Biochemist: A phenylalanine on a helix, with a second beside it, marks the site on our target, a tetratricopeptide repeat protein from fabids, or possibly one domain of it.

The target sequence is: MLFQVDLLLGKAYSDWGHINDAVSVYDRLISSHPDDFRGYLAKGIILKENGKVGDAERMFIQARFFAPENAKALVDRFARQ

The starting antibody Fv is: VH: QVQLQESGPGLVAPSQSLSITCTVSGFDLSKKLLNWVRQPPGKGLEWLGMILGSGQTYYNSALKSRLSISKDNSKSQVFLKMNSLHTDDTARYYCARSKHLFMDYWGQGTTVTVSS VL: DIVLTQSPASLSASVGETVTITCRASGNIYFALAWYQQKQGKSPQLLVYYSDELEDGVPSRFSGSGSGTQYSLKINSLQPDDFGSYYCQHFTVSPLTFGGGTKLEIK

Predicted complex (target, then binder):
């Protein structure tokens, strides 16, 4: 499945309150694209919104490492919220 | 059980190239990160670079012009090549598996001496 | 590149004492810090990751803490087996870097 389609699917599951399904989609993205920051960032956001602050922070660390320089500030803003 | 073992040349002359092989077992190399780290005698640890499961590489900024990391997943081997050796490159060279960018399993290391 | 400055560079302490080793980063590293122990003649071993999480099998007398640019490794009730060198390492951005190390000697 295309990367962008999985990003949107994970977001849709999150909006529907299907958090475990959203996490599973993002885990698939991370497994198939381990150096693309967007999978880590999306998973971090979902985890944080659902009170899993420690697990979210681990994802934001991975996202920041792989993010291009112009996107690191975006990752940092999500990590601080 | 996770194991990593480095194999290198021991003694190399200045200006020559260094090649070290890390042979791994107990995990799937296509799905983990492998790092190279060196330690000059009596000194601290220096990260050299890493290779991701995908084959993407990252390098120490100061050394990247001389370094090449590659792997062969079918042989469970990761390779370090360093060109244009100096006596300052004398060190113990480690390979180490990353657990999310920190190194949870280390090989025993192999000593490389750069001397004429 | 992020530079990690460890202090002290060396430290002597008695069995039973509590010691603290610090790691200062040249920029925010957002808890992306690991600590390693290296005994004389041996490979490094992971102690702590994500600044404060203990690797399995590491005694609970070890603890990590910190935020921003300042991080610490604390060893409560020092044991003879704890002597050796300690290194911090960040993983915030490429390249990964290590601190210069702290040598812990038992008095």
């Amino acid at each position: 499945m295309l990367f962008q389609v999985d990003l949107l699917l994970g977001k849709a599951y999150s909006d529907w309150g299907h958090i475990n399904d959203a996490v599973s989609v993002y885990d698939r993205l991370i497994s198939s694209h381990p150096d693309d920051f967007r999978g880590y960032l999306a998973k971090g956001i979902i985890l944080k919104e659902n009170g899993k602050v420690g697990d979210a922070e681990r994802m934001f660390i991975q996202a920041r490492f792989f993010a291009p320089e112009n996107a690191k500030a975006l990752v940092d803003r999500f990590a601080r919220q | 059980q996770v194991q990593l073992q480095e194999s290198g040349p021991g003694l190399v002359a200045p200006s020559q190239s260094l090649s070290i092989t890390c042979t791994v077992s107990g995990f799937d190399l296509s799905k983990k990160l492998l790092n190279w780290v060196r330690q000059p005698p009596g000194k601290g640890l220096e990260w050299l670079g890493m290779i991701l499961g995908s084959g993407q590489t990252y390098y120490n900024s100061a050394l990247k012009s001389r370094l090449s990391i590659s792997k062969d997943n079918s042989k469970s081997q990761v390779f370090l090549k360093m060109n244009s050796l100096h006596t300052d490159d004398t060190a113990r060279y480690y390979c180490a598996r990353s657990k999310h960018l920190f190194m949870d399993y280390w090989g025993q290391g192999t000593t490389v001496t750069v001397s004429s | 590149d992020i530079v990690l400055t460890q202090s002290p560079a060396s430290l002597s302490a008695s069995v039973g004492e509590t010691v603290t080793i610090t790691c200062r980063a040249s920029g925010n590293i957002y808890f992306a810090l690991a600590w390693y122990q290296q005994k004389q003649g041996k490979s490094p071993q992971l102690l702590v990751y994500y600044s404060d999480e203990l690797e399995d099998g590491v005694p609970s007398r070890f603890s990590g803490s910190g935020s921003g640019t300042q991080y610490s490794l604390k060893i409560n009730s020092l044991q003879p087996d704890d002597f050796g060198s300690y290194y911090c390492q960040h993983f915030t951005v490429s390249p990964l870097t290590f601190g210069g190390g702290t040598k812990l000697e038992i008095k």

Structural biologist: The structures and binding outcomes are all in silico predictions, not measurements. Numbering runs sequentially along each chain. Binder residues carry VH or VL, and the rest are the target's.

Biochemist: What happens with VL Y30F/Y50R?

Structural biologist: VL Tyr30 rests against Arg64, and VL Tyr50 against Arg58 and Ile61. The variant underperforms badly in silico, with no reliable pose. An arginine facing Arg58 may be repelled, though the swaps aren't separated.

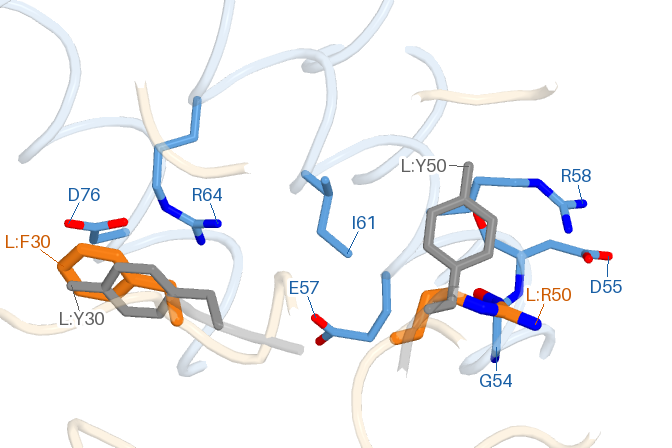
VL Y30F/Y50R near Arg58, Ile61 and Arg64, with old side chains gray, new ones orange and target residues blue. The close-ups each come from a single predicted structure, whose polar contacts are dashed; only those that persist from model to model count as bonds in the text.

Biochemist: And VH Y58S with VL A32G/Y50G?

Structural biologist: VH Tyr58 meets Phe66, VL Ala32 meets Ile61, and VL Tyr50 spans Arg58 and Ile61. This greatly underperforms the start. No convincing complex emerges, perhaps because so much packing surface disappears.

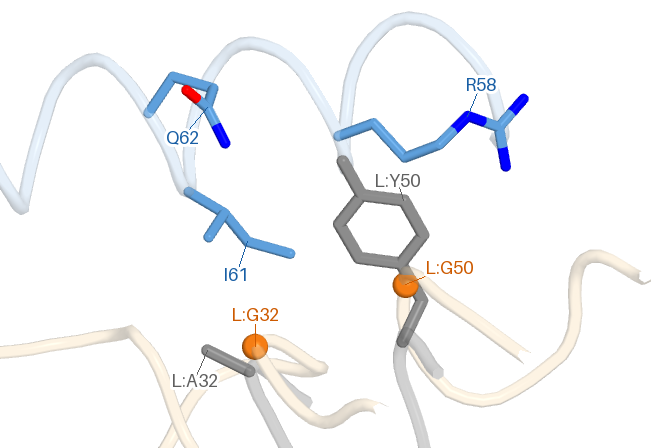
VL A32G/Y50G beside Arg58, Ile61 and Gln62.

Biochemist: What about VH L101Y with VL A32N?

Structural biologist: VH Leu101 lies against Phe65, and VL Ala32 against Ile61. Again the trial underperforms by a wide margin. Its placement is uncertain, but larger, more polar groups may suit this hydrophobic patch poorly.

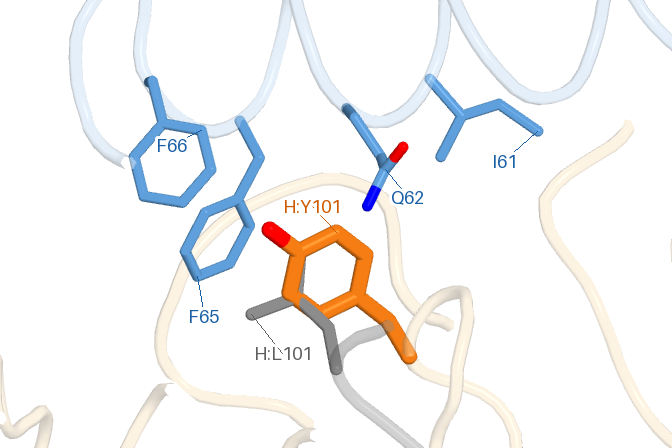
VH L101Y near Phe65 and Phe66.

Biochemist: Next is VH L101W with VL Y50V/E53R.

Structural biologist: The old residues supply, respectively, packing with Phe65, packing with Arg58 and Ile61, and a salt bridge to Arg58. The variant underperforms severely and finds no dependable pose. Charge reversal beside Arg58 is one suspect.

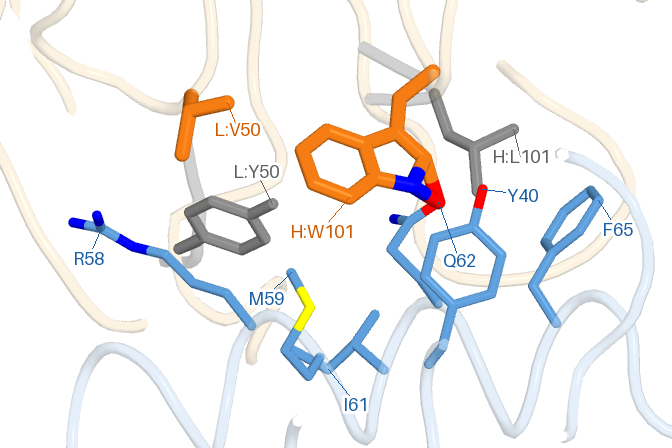
VH L101W and VL Y50V around Arg58, Ile61 and Phe65.

Biochemist: How does VH G53A with VL V93R fare?

Structural biologist: VH Gly53 has no consistent contact, and VL Val93 grazes Phe65 and Lys72. The pair outperforms the start in silico and becomes the working design. VH Ala53 now meets Pro34, while VL Arg93 only brushes Phe65. VH Leu33 gains Phe66 and VH Ser54 a backbone hydrogen bond to Asp35, though VL Tyr30 leaves Arg64. The added methyl may settle CDR-H2, but either swap could contribute.

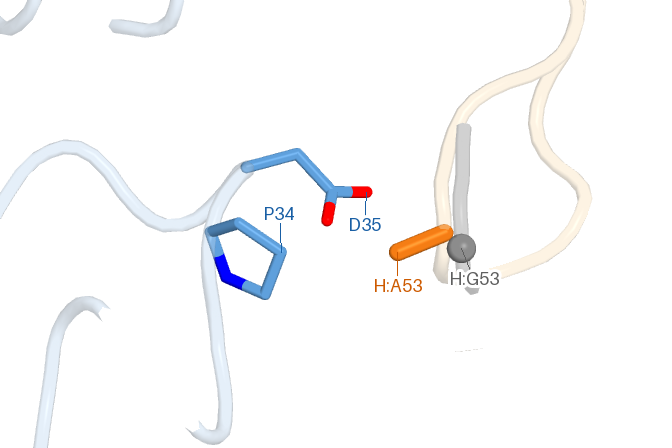
VH G53A beside Pro34 and Asp35.

Biochemist: From there, what does VL A32R/F91Y do?

Structural biologist: Both original residues press against Ile61. Replacing them gives a design that underperforms sharply, without a trustworthy pose. Added bulk and polarity probably fit poorly around an isoleucine.

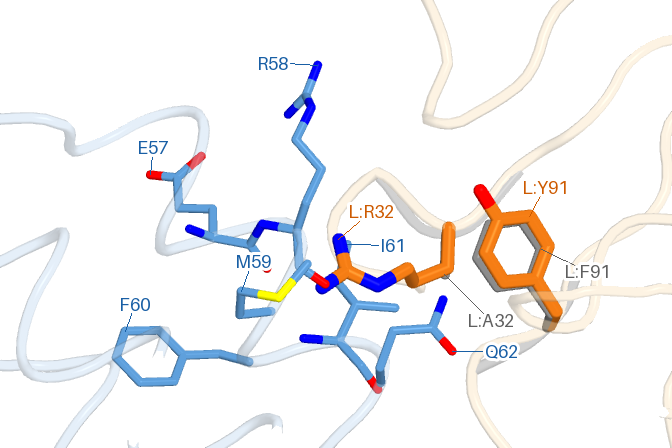
VL A32R/F91Y near Arg58, Ile61 and Gln62.

Biochemist: And VH L101W with VL E53K/R93Q?

Structural biologist: VH Leu101 touches both phenylalanines, VL Glu53 pairs with Arg58, and VL Arg93 skims Phe65. This heavily underperforms the working design. The pose is unresolved; tryptophan again accompanies a charge reversal, so crowding and repulsion both remain plausible.

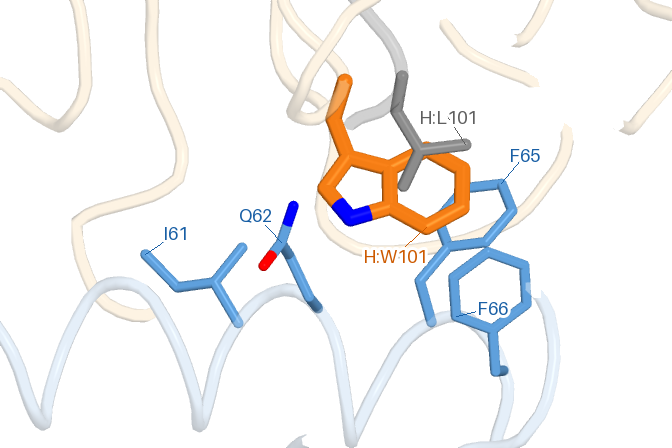
VH L101W beside Gln62, Phe65 and Phe66.

Biochemist: What about VH H100Q alone?

Structural biologist: VH His100, in CDR-H3, lies against Gln62 and makes a backbone hydrogen bond to it. Glutamine outperforms it in silico and is carried forward. Both contacts persist, and VH Leu33 gains Pro34. A more flexible side chain may ease the fit, though the contacts explain little.

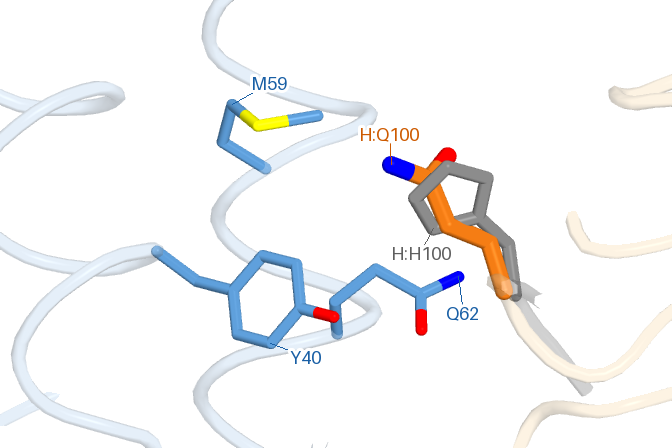
VH H100Q near Tyr40, Met59 and Gln62.

Biochemist: Then VH Q100A with VL Y50H?

Structural biologist: Both old residues hydrogen-bond to Gln62, and VL Tyr50 also covers Arg58 and Ile61. The trial underperforms by a long way. VH Ala100 loses its bond. VL His50 keeps Arg58 and Gln62 but releases Ile61, as do VL Ala32 and VL Phe91. Those losses apparently outweigh new contacts from VH Ala53 to Asp35 and VL Tyr30 to Ile61.

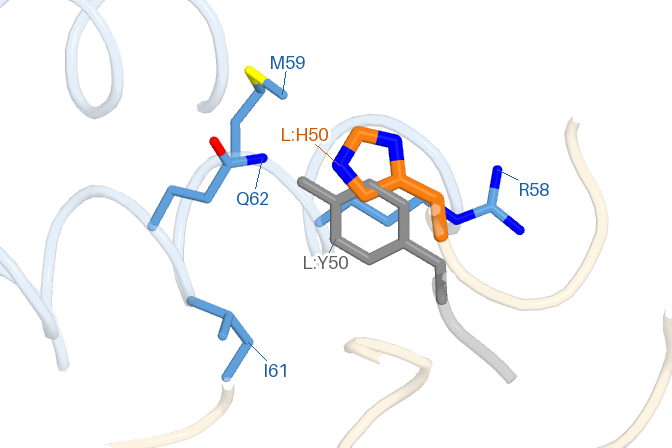
VL Y50H beside Arg58, Ile61 and Gln62.

Biochemist: What comes of VH M50F/L101N?

Structural biologist: VH Met50 touches Phe65, while VH Leu101 spans Gln62, Phe65 and Phe66. The variant underperforms. Both new residues reach Phe65, and VH Asn101 hydrogen-bonds to Gln62 but misses Phe66. That bond may not repay the lost hydrophobic contact.

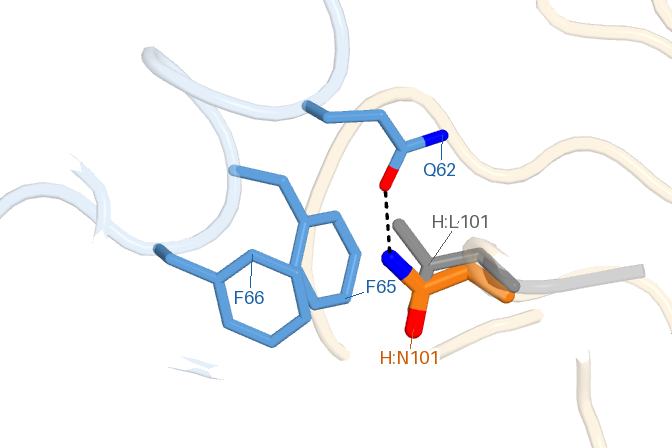
VH L101N near Gln62, Phe65 and Phe66.

Biochemist: And VL E53Y/S94L?

Structural biologist: VL Glu53 forms the Arg58 salt bridge, and VL Ser94 lightly touches Phe65. In silico, this underperforms drastically. There is no reliable pose to inspect, but losing the charge pair is a likely cause.

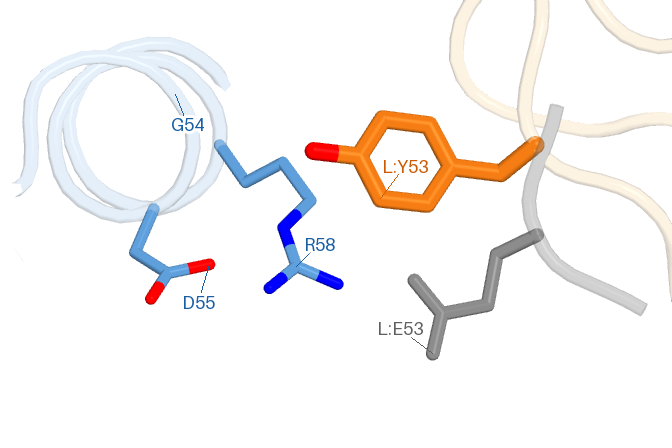
VL E53Y near Asp55 and Arg58.

Biochemist: How about VH L33H with VL R93F/S94D?

Structural biologist: VH Leu33 bridges Pro34 and Phe66, while both VL residues graze Phe65. The combination greatly underperforms. VH His33 keeps only Pro34, VL Phe93 brushes Arg64 and Phe65, and VL Asp94 sits against Phe65. Losing Phe66 and placing a charge against a nonpolar ring could both hurt.

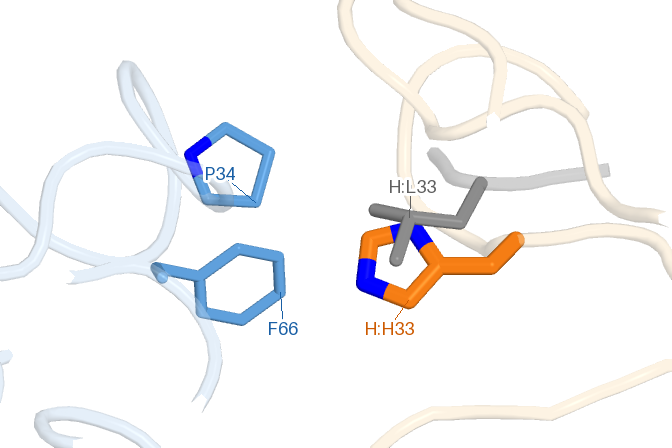
VH L33H beside Pro34 and Phe66.

Biochemist: What does VL Y30S/F31T change?

Structural biologist: These CDR-L1 aromatics only skim Ile61, with VL Phe31 also near Glu57. The smaller pair outperforms them and joins the working design. Both new residues still just brush Ile61, so the contacts offer no clear explanation. Shedding underused bulk may help.

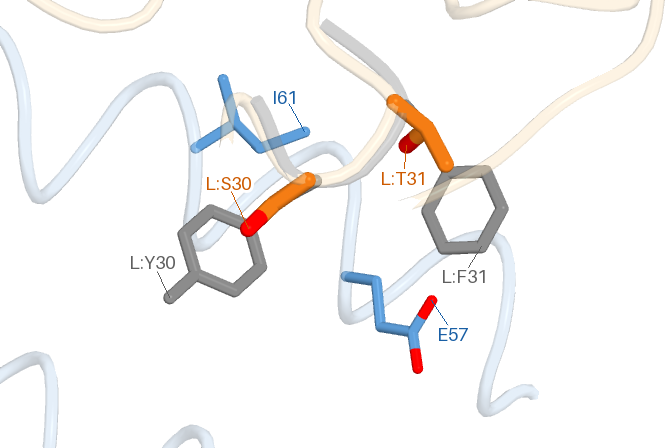
VL Y30S/F31T near Glu57 and Ile61.

Biochemist: And VL T92Y?

Structural biologist: VL Thr92 scarcely reaches Phe65. The swap comes out about level and isn't kept. Tyrosine meets Arg64, a contact that seems to add little.

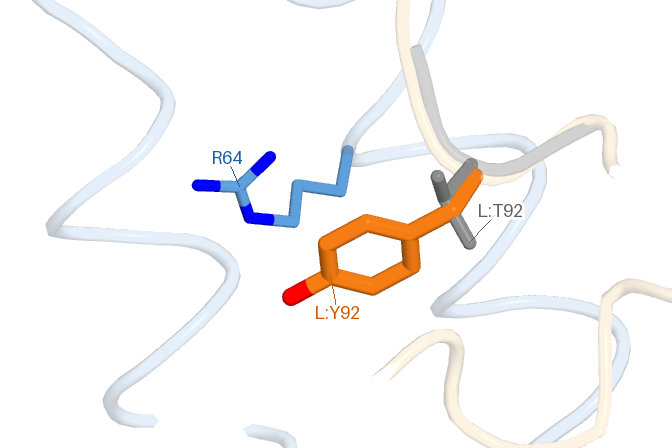
VL T92Y beside Arg64.

Biochemist: What happens with VH L101V?

Structural biologist: The leucine contacts Gln62 and both phenylalanines. Valine underperforms in silico. It retains the rings but loses Gln62, and the backbone bond from VH Gln100 to Gln62 goes too. Leucine's reach appears to matter alongside its hydrophobicity.

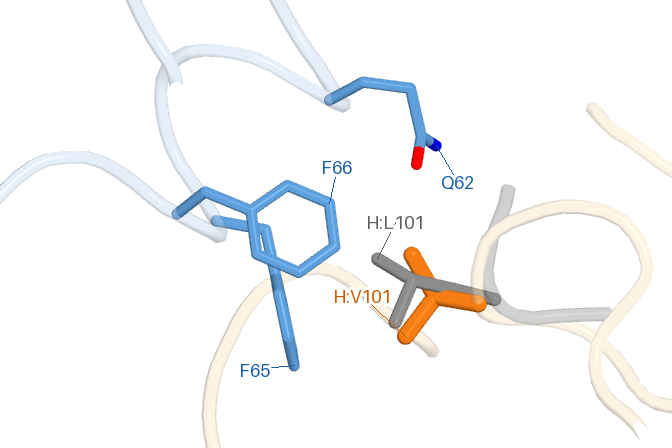
VH L101V near Gln62, Phe65 and Phe66.

Biochemist: And VH S54L?

Structural biologist: VH Ser54 has both backbone and side-chain hydrogen bonds with Asp35. Leucine roughly ties, so serine stays. The backbone bond survives and VH Ala53 adds another to Asp35, perhaps offsetting the missing hydroxyl.

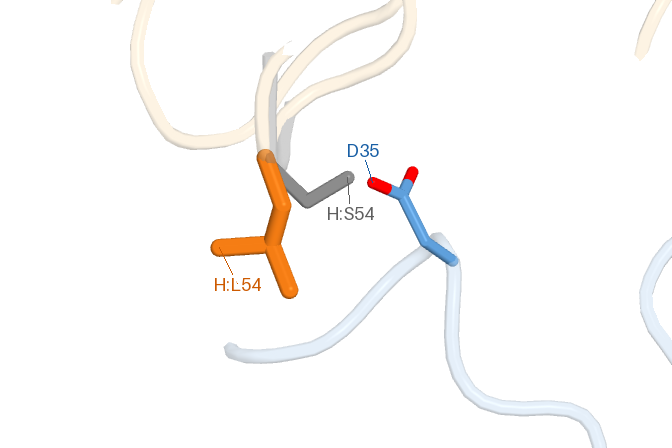
VH S54L beside Asp35.

Biochemist: What about VH S54K with VL A32M/T92Y?

Structural biologist: VH Ser54 bonds to Asp35, VL Ala32 touches Ile61, and VL Thr92 grazes Phe65. Together the swaps outperform the working design in silico and are kept. VH Lys54 lies along Asp35 and retains the backbone bond, VL Met32 spans Arg58, Ile61 and Gln62, and VL Tyr92 meets Ile61. New hydrogen bonds join VH Ala53 to Asp35, and VL Thr31 and VL Tyr50 to Arg58. Packing is lost between VH Lys31 and Ser32, VH Gln100 and Gln62, and VL Tyr50 and Ile61. Flexible methionine may fill space along the helix while lysine complements the aspartate. VL T92Y made little difference alone, but no single swap can take the credit.

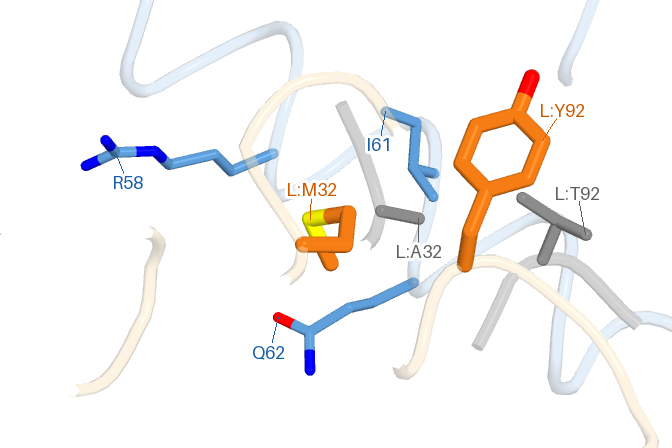
VL A32M/T92Y around Arg58, Ile61 and Gln62.

Biochemist: Which design is best overall?

Structural biologist: That one, whose predicted binding is far better than the start's, with a confidently modelled interface. It carries VH G53A/S54K/H100Q and VL Y30S/F31T/A32M/T92Y/V93R.

Its sequence is: VH: QVQLQESGPGLVAPSQSLSITCTVSGFDLSKKLLNWVRQPPGKGLEWLGMILAKGQTYYNSALKSRLSISKDNSKSQVFLKMNSLHTDDTARYYCARSKQLFMDYWGQGTTVTVSS VL: DIVLTQSPASLSASVGETVTITCRASGNISTMLAWYQQKQGKSPQLLVYYSDELEDGVPSRFSGSGSGTQYSLKINSLQPDDFGSYYCQHFYRSPLTFGGGTKLEIK

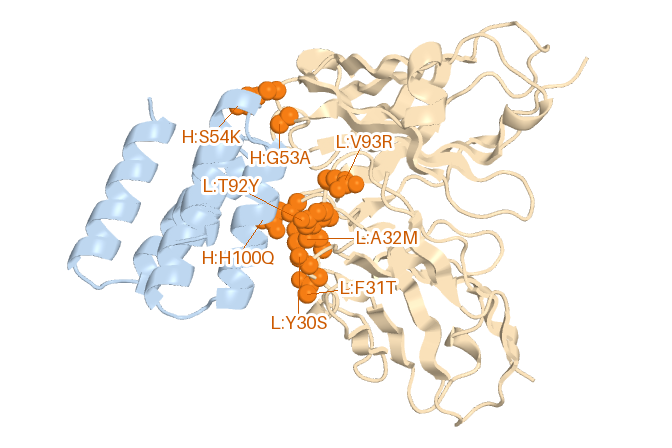
The final complex, with the target pale blue, the binder pale orange and changed side chains as orange spheres.

Biochemist: So what does this target want from a binder?

Structural biologist: The predictions favor hydrophobic cover for Phe65 and Phe66, from VH Leu33, VH Met50, VH Leu52, VH Tyr58, VH Leu101 and VL Leu96. At the Pro34 and Asp35 loop, they favor a small packing group at VH 53 and backbone hydrogen bonds, with latitude in the VH 54 side chain. Arg58 pairs with the acidic VL Asp52 and VL Glu53. Gln62 takes hydrogen bonds from VH Gln100 and VL Tyr50, while Ile61 suits VL Met32 and VL Tyr92, with small residues at VL 30 and 31.

They disfavor shortening VH Leu101 to valine. Less certainly, because the swaps came in combinations, they argue against aromatic or polar residues there, removing the VL 53 acid, replacing VL Tyr50, and putting polar or charged groups at VL 32 or VH 33.